# Reading a minibinder's interface with DinB, mutation by mutation

The target is the damage-inducible protein DinB from Planctomycetota.

Target sequence: MEATRLDLGTLRHMFVYSDWGNAAVLSAAEKLGDEQLDRDVQTGPGTLRRILIHTYNGELVWLWRWRQETETRWPDESARTGVAQLREALAAVARGREEFFAGLDPARLGAEQVYRDSKGKLFRAPLGEMVVQCLVHSIHHRAQATNAIRRVGGVGPELDYMMRIRVPGS

Starting minibinder, 74 residues: SSSRSDLEALLDILLRVAEQIAADDSDDDDARDQIDDAFSDFLAIARSFPGFDFDADESDRIRRRLFDYFREHQ

This is the structural model for those sequences.
Amino acid sequence: MEATRLDLGTLRHMFVYSDWGNAAVLSAAEKLGDEQLDRDVQTGPGTLRRILIHTYNGELVWLWRWRQETETRWPDESARTGVAQLREALAAVARGREEFFAGLDPARLGAEQVYRDSKGKLFRAPLGEMVVQCLVHSIHHRAQATNAIRRVGGVGPELDYMMRIRVPGS
Amino acid sequence: SSSRSDLEALLDILLRVAEQIAADDSDDDDARDQIDDAFSDFLAIARSFPGFDFDADESDRIRRRLFDYFREHQ
């Protein structure tokens, strides 16, 4: 796979808005009770709580992979972690990510490094592509979470204001 | 950075998200809703860049192409 054409500054900027998106989803989920958080929504990780934990685990595990940590096993997702806990945990990962980017030589984005996937299989990829994979993972699971919020009777966050005011014209 | 090259890379991210949604065991209505939500999320990200200002017609055309891509590559 070719390295991403996005430079480090662009990637850092994209994560600012990704973090805003996570906070918006968590604010919407904070309005829900435990029954709604734990209702079977029959997609992805199975419940809204698990989708949110999965989002956090993905951002944490990708940070470990970028840092070339020895142990990068996917954390357990069966806990009944609260929304306030997840907000704080995601904020901590975001701080760790910003620290990683601040110390990163931009030339490393094109350099290949090794990581293990969730099944333990070894892969080799440019670091910049591994950074993009975190964005892809987060966007995917935010969409899953937003859909799950609606399915349990919540109000899904509006992640793009223009989508609310668009009038169908075609 | 080049705004055209950056746009192509950003759209590639969005296509990869659509591929991940298509790989899920969701039905077509759930997949459509998730693609719509992912596109809204992506627009919030993209608007933070100078030169990435999609009007409503462009946004709608991109959304339709992503859903058509999903249906063709199930």

Every structure and every change in binding described here is a computed prediction, not a measurement.

## Helix 1 and the N-terminus

The first variant is R16F. On the binder's helix 1, R16 forms a salt bridge with target E129, hydrogen-bonds to target Q133 and rests against target V136. Against DinB, the R16F form is predicted to perform worse than the starting design, which remains the working design.

Phenylalanine keeps only the contact with target V136, and a separate salt bridge between binder E8 and target R5 also disappears. A bulky aromatic ring may be a poor match for this partly polar patch.

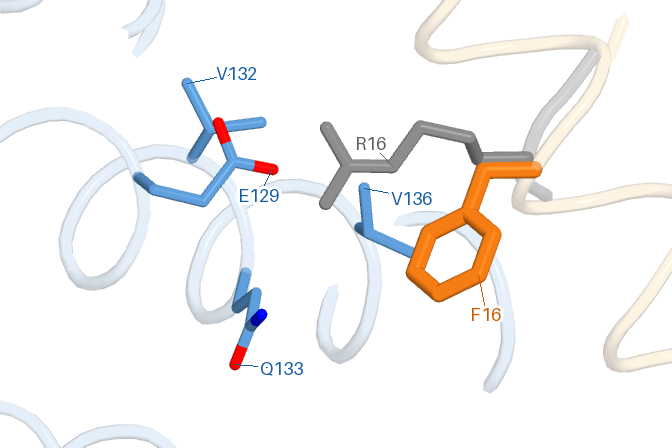
R16F, with the old side chain in gray, the new one in orange, and target E129, V132, Q133 and V136 in blue. These views use one predicted model apiece and draw its polar contacts as dashes; the text follows the consensus of the predictions, so the two can differ.

Next, S1Q changes the binder's first residue, which has no consistent contact with the target. The prediction for S1Q: a better binder, and the new working design.

The glutamine only grazes target R5 and L6, while binder E8 loses its salt bridge with target R5. These contacts do not explain the gain.

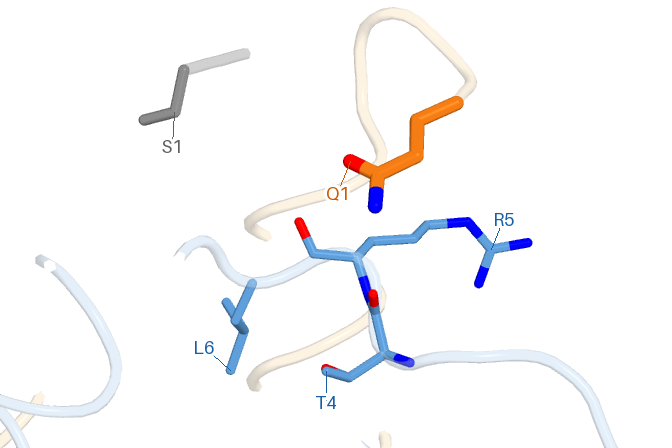
S1Q beside target T4, R5 and L6, with the old binder laid onto the new pose.

S5E/R47Q/L66M changes one residue in each of three binder helices. S5 lies against target R5, while R47 on helix 2 and L66 on helix 3 have no steady partner in the working design. This variant's modelled grip on the target is tighter than before, and all three mutations carry forward.

Binder E5 keeps the contact with target R5 and adds a salt bridge to it. Binder Q47 brushes target R166, and M66 stays out of the interface. Elsewhere, binder Q34 gains a hydrogen bond to target H140, and binder Q20 and I45 settle against target V136 and I139, respectively. The new charge pair is a plausible contributor, though its effect cannot be separated from the other changes.

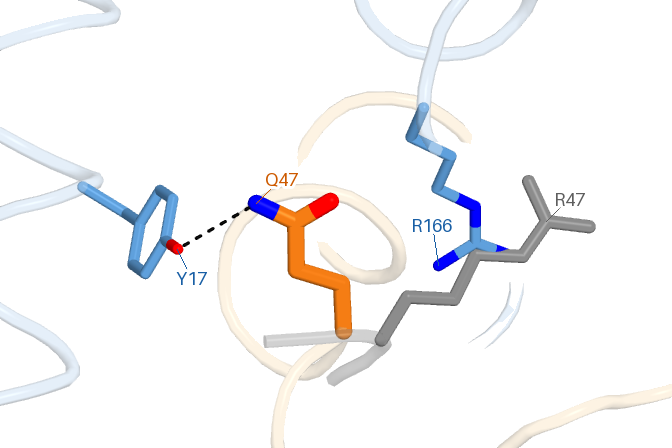
R47Q with target Y17 and R166.

## Helix 2 and its surroundings

In D6L/R16A/D37N/Y69A, two of the replaced residues hold salt bridges. Binder R16 pairs with target E129, and binder D37 pairs with target R150 while lying against A143 and T146. Binder D6 skims target R5 and L6, and binder Y69 has no steady contact. Put simply, these mutations are predicted to leave the binder sticking about as before, so the working design stays.

Binder N37 trades the salt bridge for hydrogen bonds to target N147, R150 and the A143 backbone. Binder A16 retains only target V136, and the new leucine makes glancing contacts. Binder Q1 gains contacts with target L6 and D7, while binder E5 loses its salt bridge. Gains may offset losses here. Alternatively, R16's polar bonds may be dispensable, and R16F may have suffered more from the ring it added.

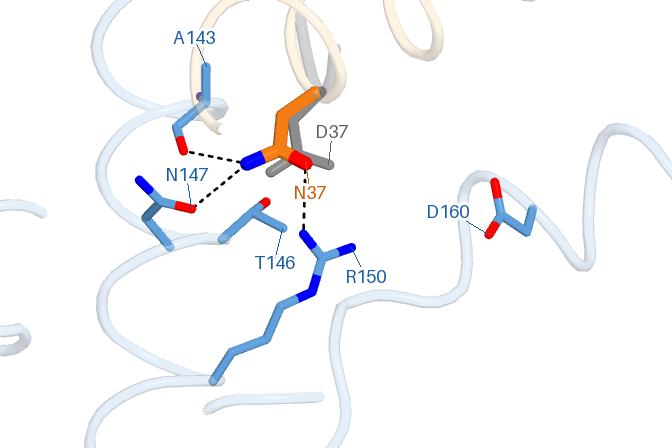
D37N among target A143, T146, N147, R150 and D160.

D30I replaces a helix 2 aspartate that forms a salt bridge with target R151. In the prediction, the D30I form performs on a par with the working design and is not kept.

The isoleucine lightly touches target Q42, T43, N147 and R151, and binder Q34 loses its hydrogen bond to target H140. The salt bridge seems to add little, as is common when water competes for both charges.

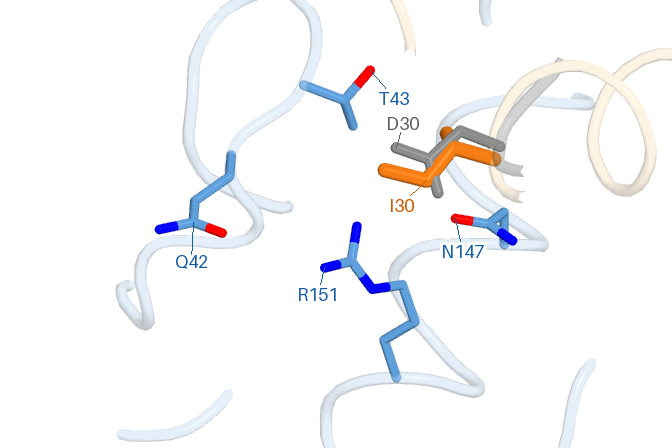
D30I with target Q42, T43, N147 and R151.

Farther along helix 2, A44R puts a long, charged side chain where alanine just reaches target Y17 and M163. The computed result for A44R: essentially no change in binding, and the working design stays.

The arginine lies along target Y17 and hydrogen-bonds to its backbone, while binder D37 and I45 gain contacts with target N147 and S18, respectively. However, it also brings its positive charge close to target R142, and that repulsion may cancel the benefit.

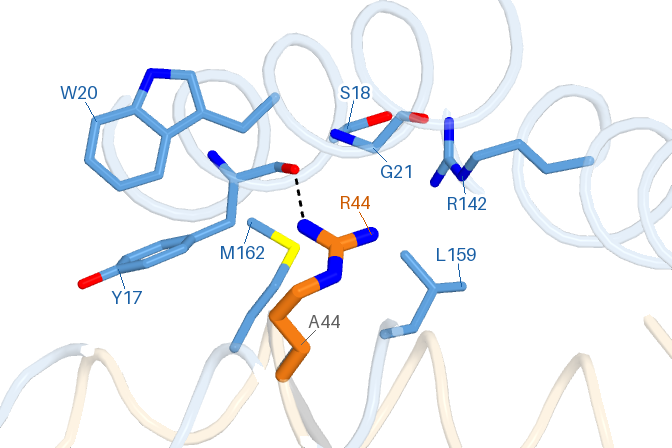
A44R with target Y17, S18, W20, G21, R142, L159 and M162.

A38V adds two methyl groups to a helix 2 alanine in faint contact with target I139 and A143. The variant's predicted grip is far looser than before, and it is dropped.

Valine presses against target I139. Elsewhere, binder Q20 loses target V136 and binder F49 gains target H13. The likely problem is space: even a modestly larger side chain could shift how the helices sit on the target. Valine's branched shape also suits a helix less well than alanine does.

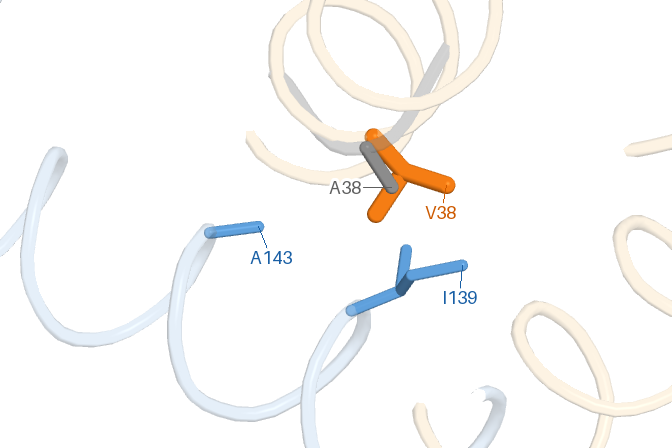
A38V facing target I139 and A143.

A38W replaces the same alanine, beside target I139 and A143, with tryptophan. Put simply, A38W is expected to make this binder stick far less tightly, so alanine stays.

The binder can no longer be placed reliably on the target, leaving no new contacts to interpret. Together with valine, this suggests that position 38 has little room to spare. A residue with faint contacts may still matter because it is small.

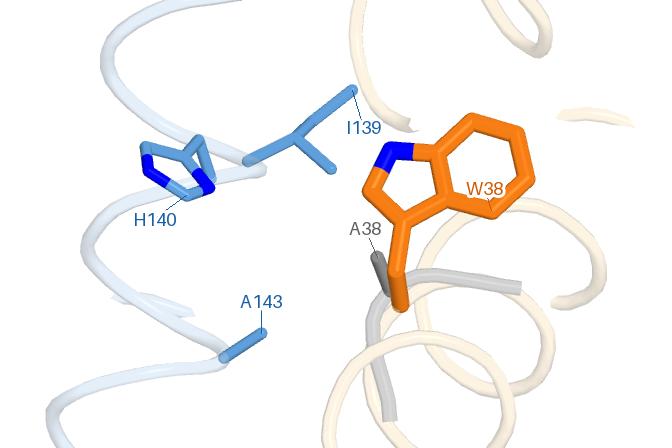
A38W with target I139, H140 and A143.

## The loops and the paired helices

D25N/D30I/D53E combines the earlier isoleucine with two loop mutations. Binder D30 pairs with target R151, while binder D25 and D53 have no regular partners. Against the target, this form is predicted to perform worse than the working design and is set aside.

Binder N25 hydrogen-bonds to target T43, and I30 leans on target R151. Meanwhile, binder I13 and Q20 both lose target V136, and binder Q34 gives up its bond to target H140 while gaining contact with N147. Since D30I alone is neutral, the cost presumably involves the loop changes or the combination, perhaps through a looser seating of helix 1.

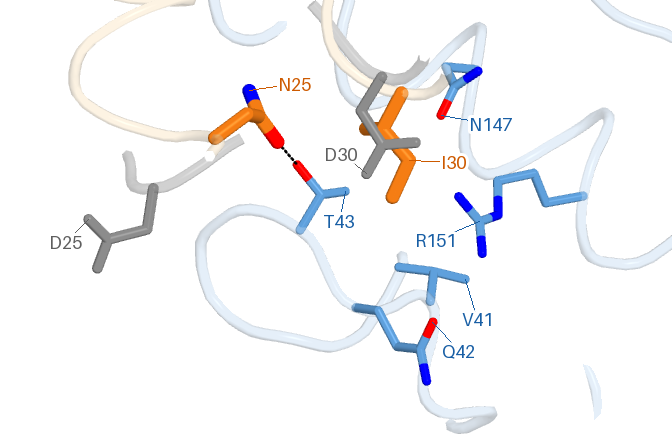
D30I and D25N with target V41, Q42, T43, N147 and R151.

V17K changes a helix 1 valine that nestles among target V136, I139 and H140. The prediction for V17K: a much worse binder, which is not carried forward.

No dependable bound arrangement emerges. The site is largely nonpolar, so lysine would probably have to bury its charge, as well as fit a longer chain into a space suited to valine.

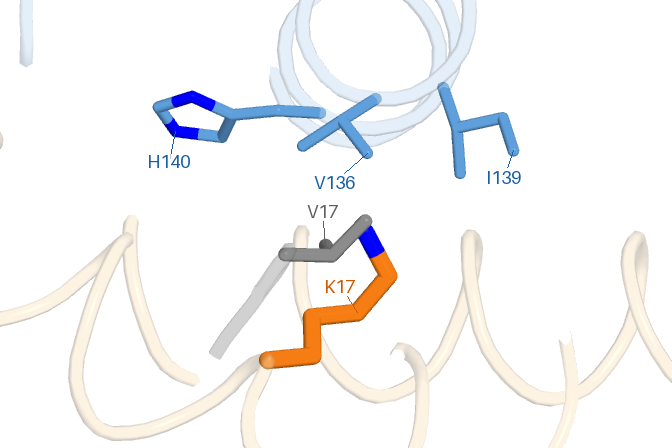
V17K laid onto the earlier design's pose, with target V136, I139 and H140.

E5D/V17H/D41M changes that valine again, along with two acidic residues. Binder E5 pairs with target R5, and binder D41 pairs with target R142 while touching L159. The variant's computed grip is far looser than before, and the working design stands.

Its position on the target is too uncertain to yield contacts. A larger, more polar histidine at position 17 could fail much as lysine does, but shortening E5 or removing D41's charge could also contribute.

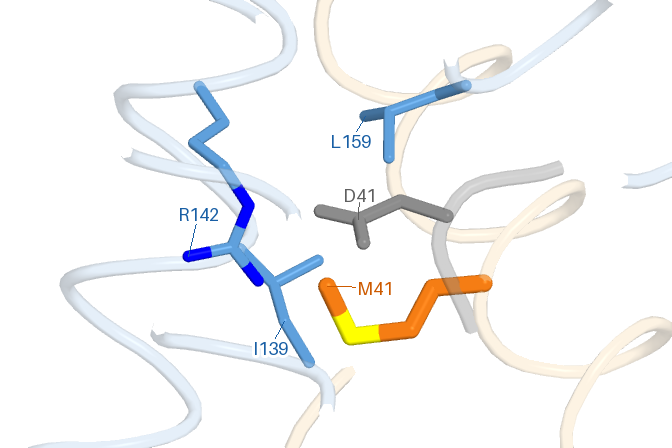
D41M with target I139, R142 and L159, the variant laid onto the earlier design's pose.

L10A/D37E/Q47N/P50I spans both helices and a loop. Binder L10 sits against target M14, and binder D37 meets target A143, T146 and R150. Binder Q47 grazes target R166, while P50 has no steady contact. Put simply, the set is predicted to make the binder stick much less tightly, and it is discarded.

Again, the bound structure is unresolved. Trimming L10 may remove useful hydrophobic contact, and lengthening D37 may misplace its charge, but neither change is tested alone.

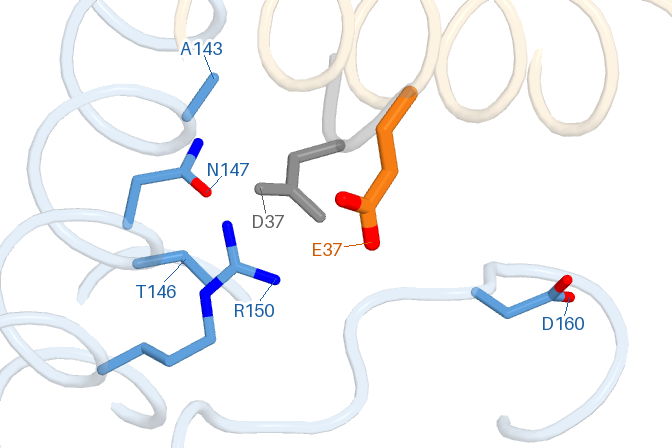
D37E with target A143, T146, N147, R150 and D160.

Q20G removes a helix 1 side chain that lies across target V136 and H140. The Q20G form is modelled as performing on a par with the working design, which keeps its glutamine.

Glycine retains only slight contact with target H140, and binder Q34 loses its hydrogen bond to that histidine. Binder D30, Q34 and D41 gain contacts with target R151, N147 and I139, respectively. Either Q20 contributes little or these adjustments along helix 2 make up for it.

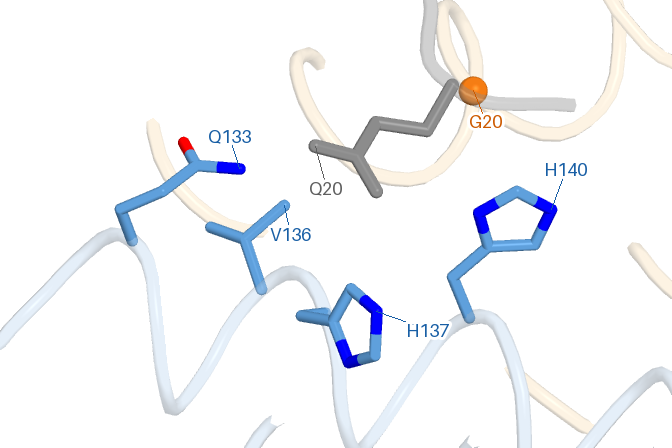
Q20G with target Q133, V136, H137 and H140.

## Around target T10, H13 and M14

D6Y/Q34Y/D41M/I45W enlarges four binder residues. D6 skims target R5 and L6, and Q34 bonds to target H140 and touches Q144. Binder D41 meets target R142 and L159, while I45 fits against target M14, Y17 and I139. The computed verdict: a worse binder, and none of the four is kept.

Both tyrosines find hydrogen bonds, Y6 to target D7 and Y34 to target T43. But binder M41 touches target R142 without a salt bridge, and W45 no longer reaches target I139. Binder I13 swaps target V136 for M14, and binder S48 and F49 lose target H13 and M14, respectively. The lost charge pair and rearranged nonpolar contacts may outweigh the new bonds.

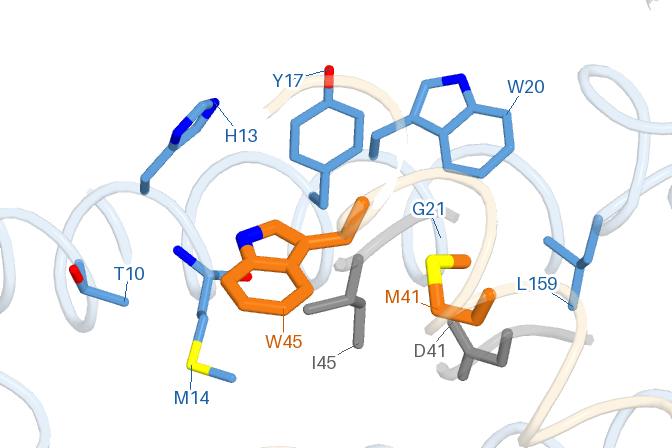
I45W and D41M with target T10, H13, M14, Y17, W20, G21 and L159.

P50Q replaces a proline in the loop after helix 2 that makes no lasting target contact. The variant's predicted grip is about as tight as before, so proline stays.

The glutamine brushes target T10. Binder F49 takes over from S48 in lying against target H13, and binder D37 gains a hydrogen bond to target N147. Position 50 is probably too peripheral for this swap to matter much.

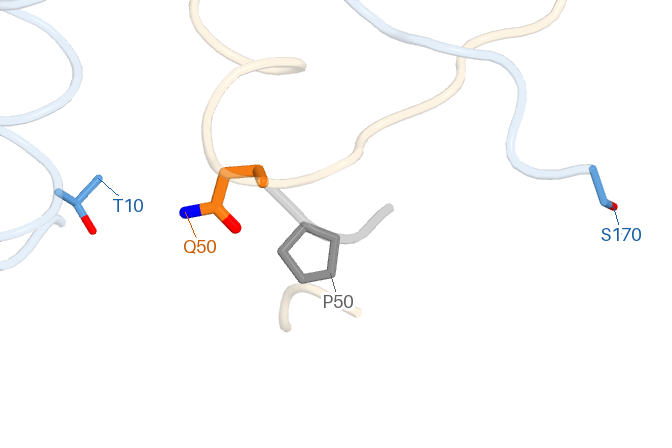
P50Q with target T10 and S170.

In D25N/I35V/S40K/F49L, the most engaged of the old residues is binder F49, which rests on target T10 and M14. Binder S40 just reaches target D160, and binder D25 and I35 have no steady contacts. Put simply, these mutations are predicted to make the binder stick more tightly, and all four enter the working design.

Binder L49 contacts target T10, H13 and M14, and N25 hydrogen-bonds to target T43. Binder K40 grazes target L159, while V35 remains out of contact. Binder D30 engages target N147 and R151 more fully, although binder Q20, Q34 and S48 each lose a contact.

Leucine may fit its patch better than the rigid ring does, and N25 may help when D30 is retained. Neither can take sole credit, and D25N also appears in an earlier variant that fares worse.

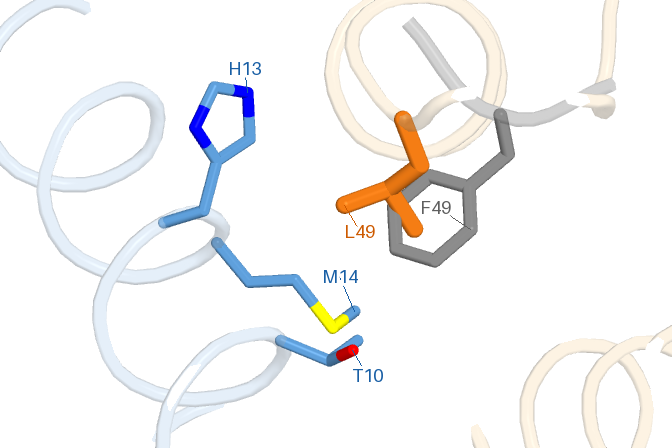
F49L with target T10, H13 and M14.

## The whole interface

The best design overall carries S1Q/S5E/D25N/I35V/S40K/R47Q/F49L/L66M and is predicted to bind far better than the start, with a confidently modelled interface.

Final sequence: QSSREDLEALLDILLRVAEQIAADNSDDDDARDQVDDAFKDFLAIAQSLPGFDFDADESDRIRRRMFDYFREHQ

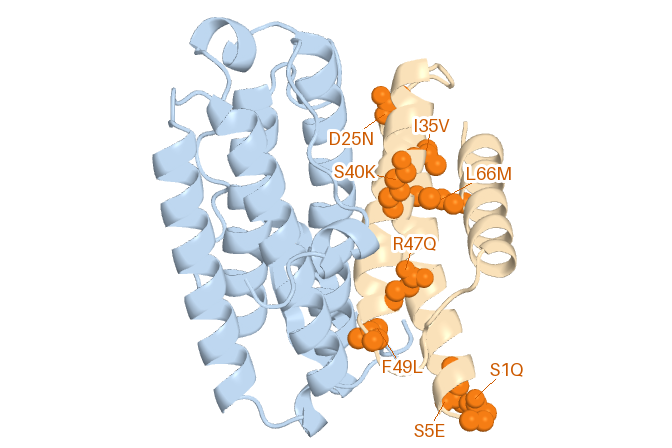
The final complex, with the target in pale blue, the binder in pale orange and side chains that differ from the start as orange spheres.

The predictions favor a nonpolar center built from compact side chains on helices 1 and 2 and the loop that follows. Binder V17 meets target V136, I139 and H140, and binder I13 meets target V132. Binder L10, I45 and L49 gather around target M14. The clearest single-mutation evidence favors keeping valine at binder position 17 and a residue as small as alanine at 38.

Around that center, the favored design sets acidic residues against target arginines: binder E5, D30, D37 and D41 face target R5, R151, R150 and R142, respectively. Binder R16 pairs with target E129, and binder D24, N25 and S48 hydrogen-bond to target H140, T43 and H13. Not all of these bonds are essential. D30 can be replaced alone without predicted cost, as can R16 and D37 in one combination. Binder positions 20, 44 and 50 also tolerate the changes tried.

The predictions argue against extra bulk at binder position 38, a charged side chain at 17 and phenylalanine at 16. More tentatively, because the evidence comes from combined mutations, they favor keeping leucine at 10, aspartate at 41 and isoleucine at 45.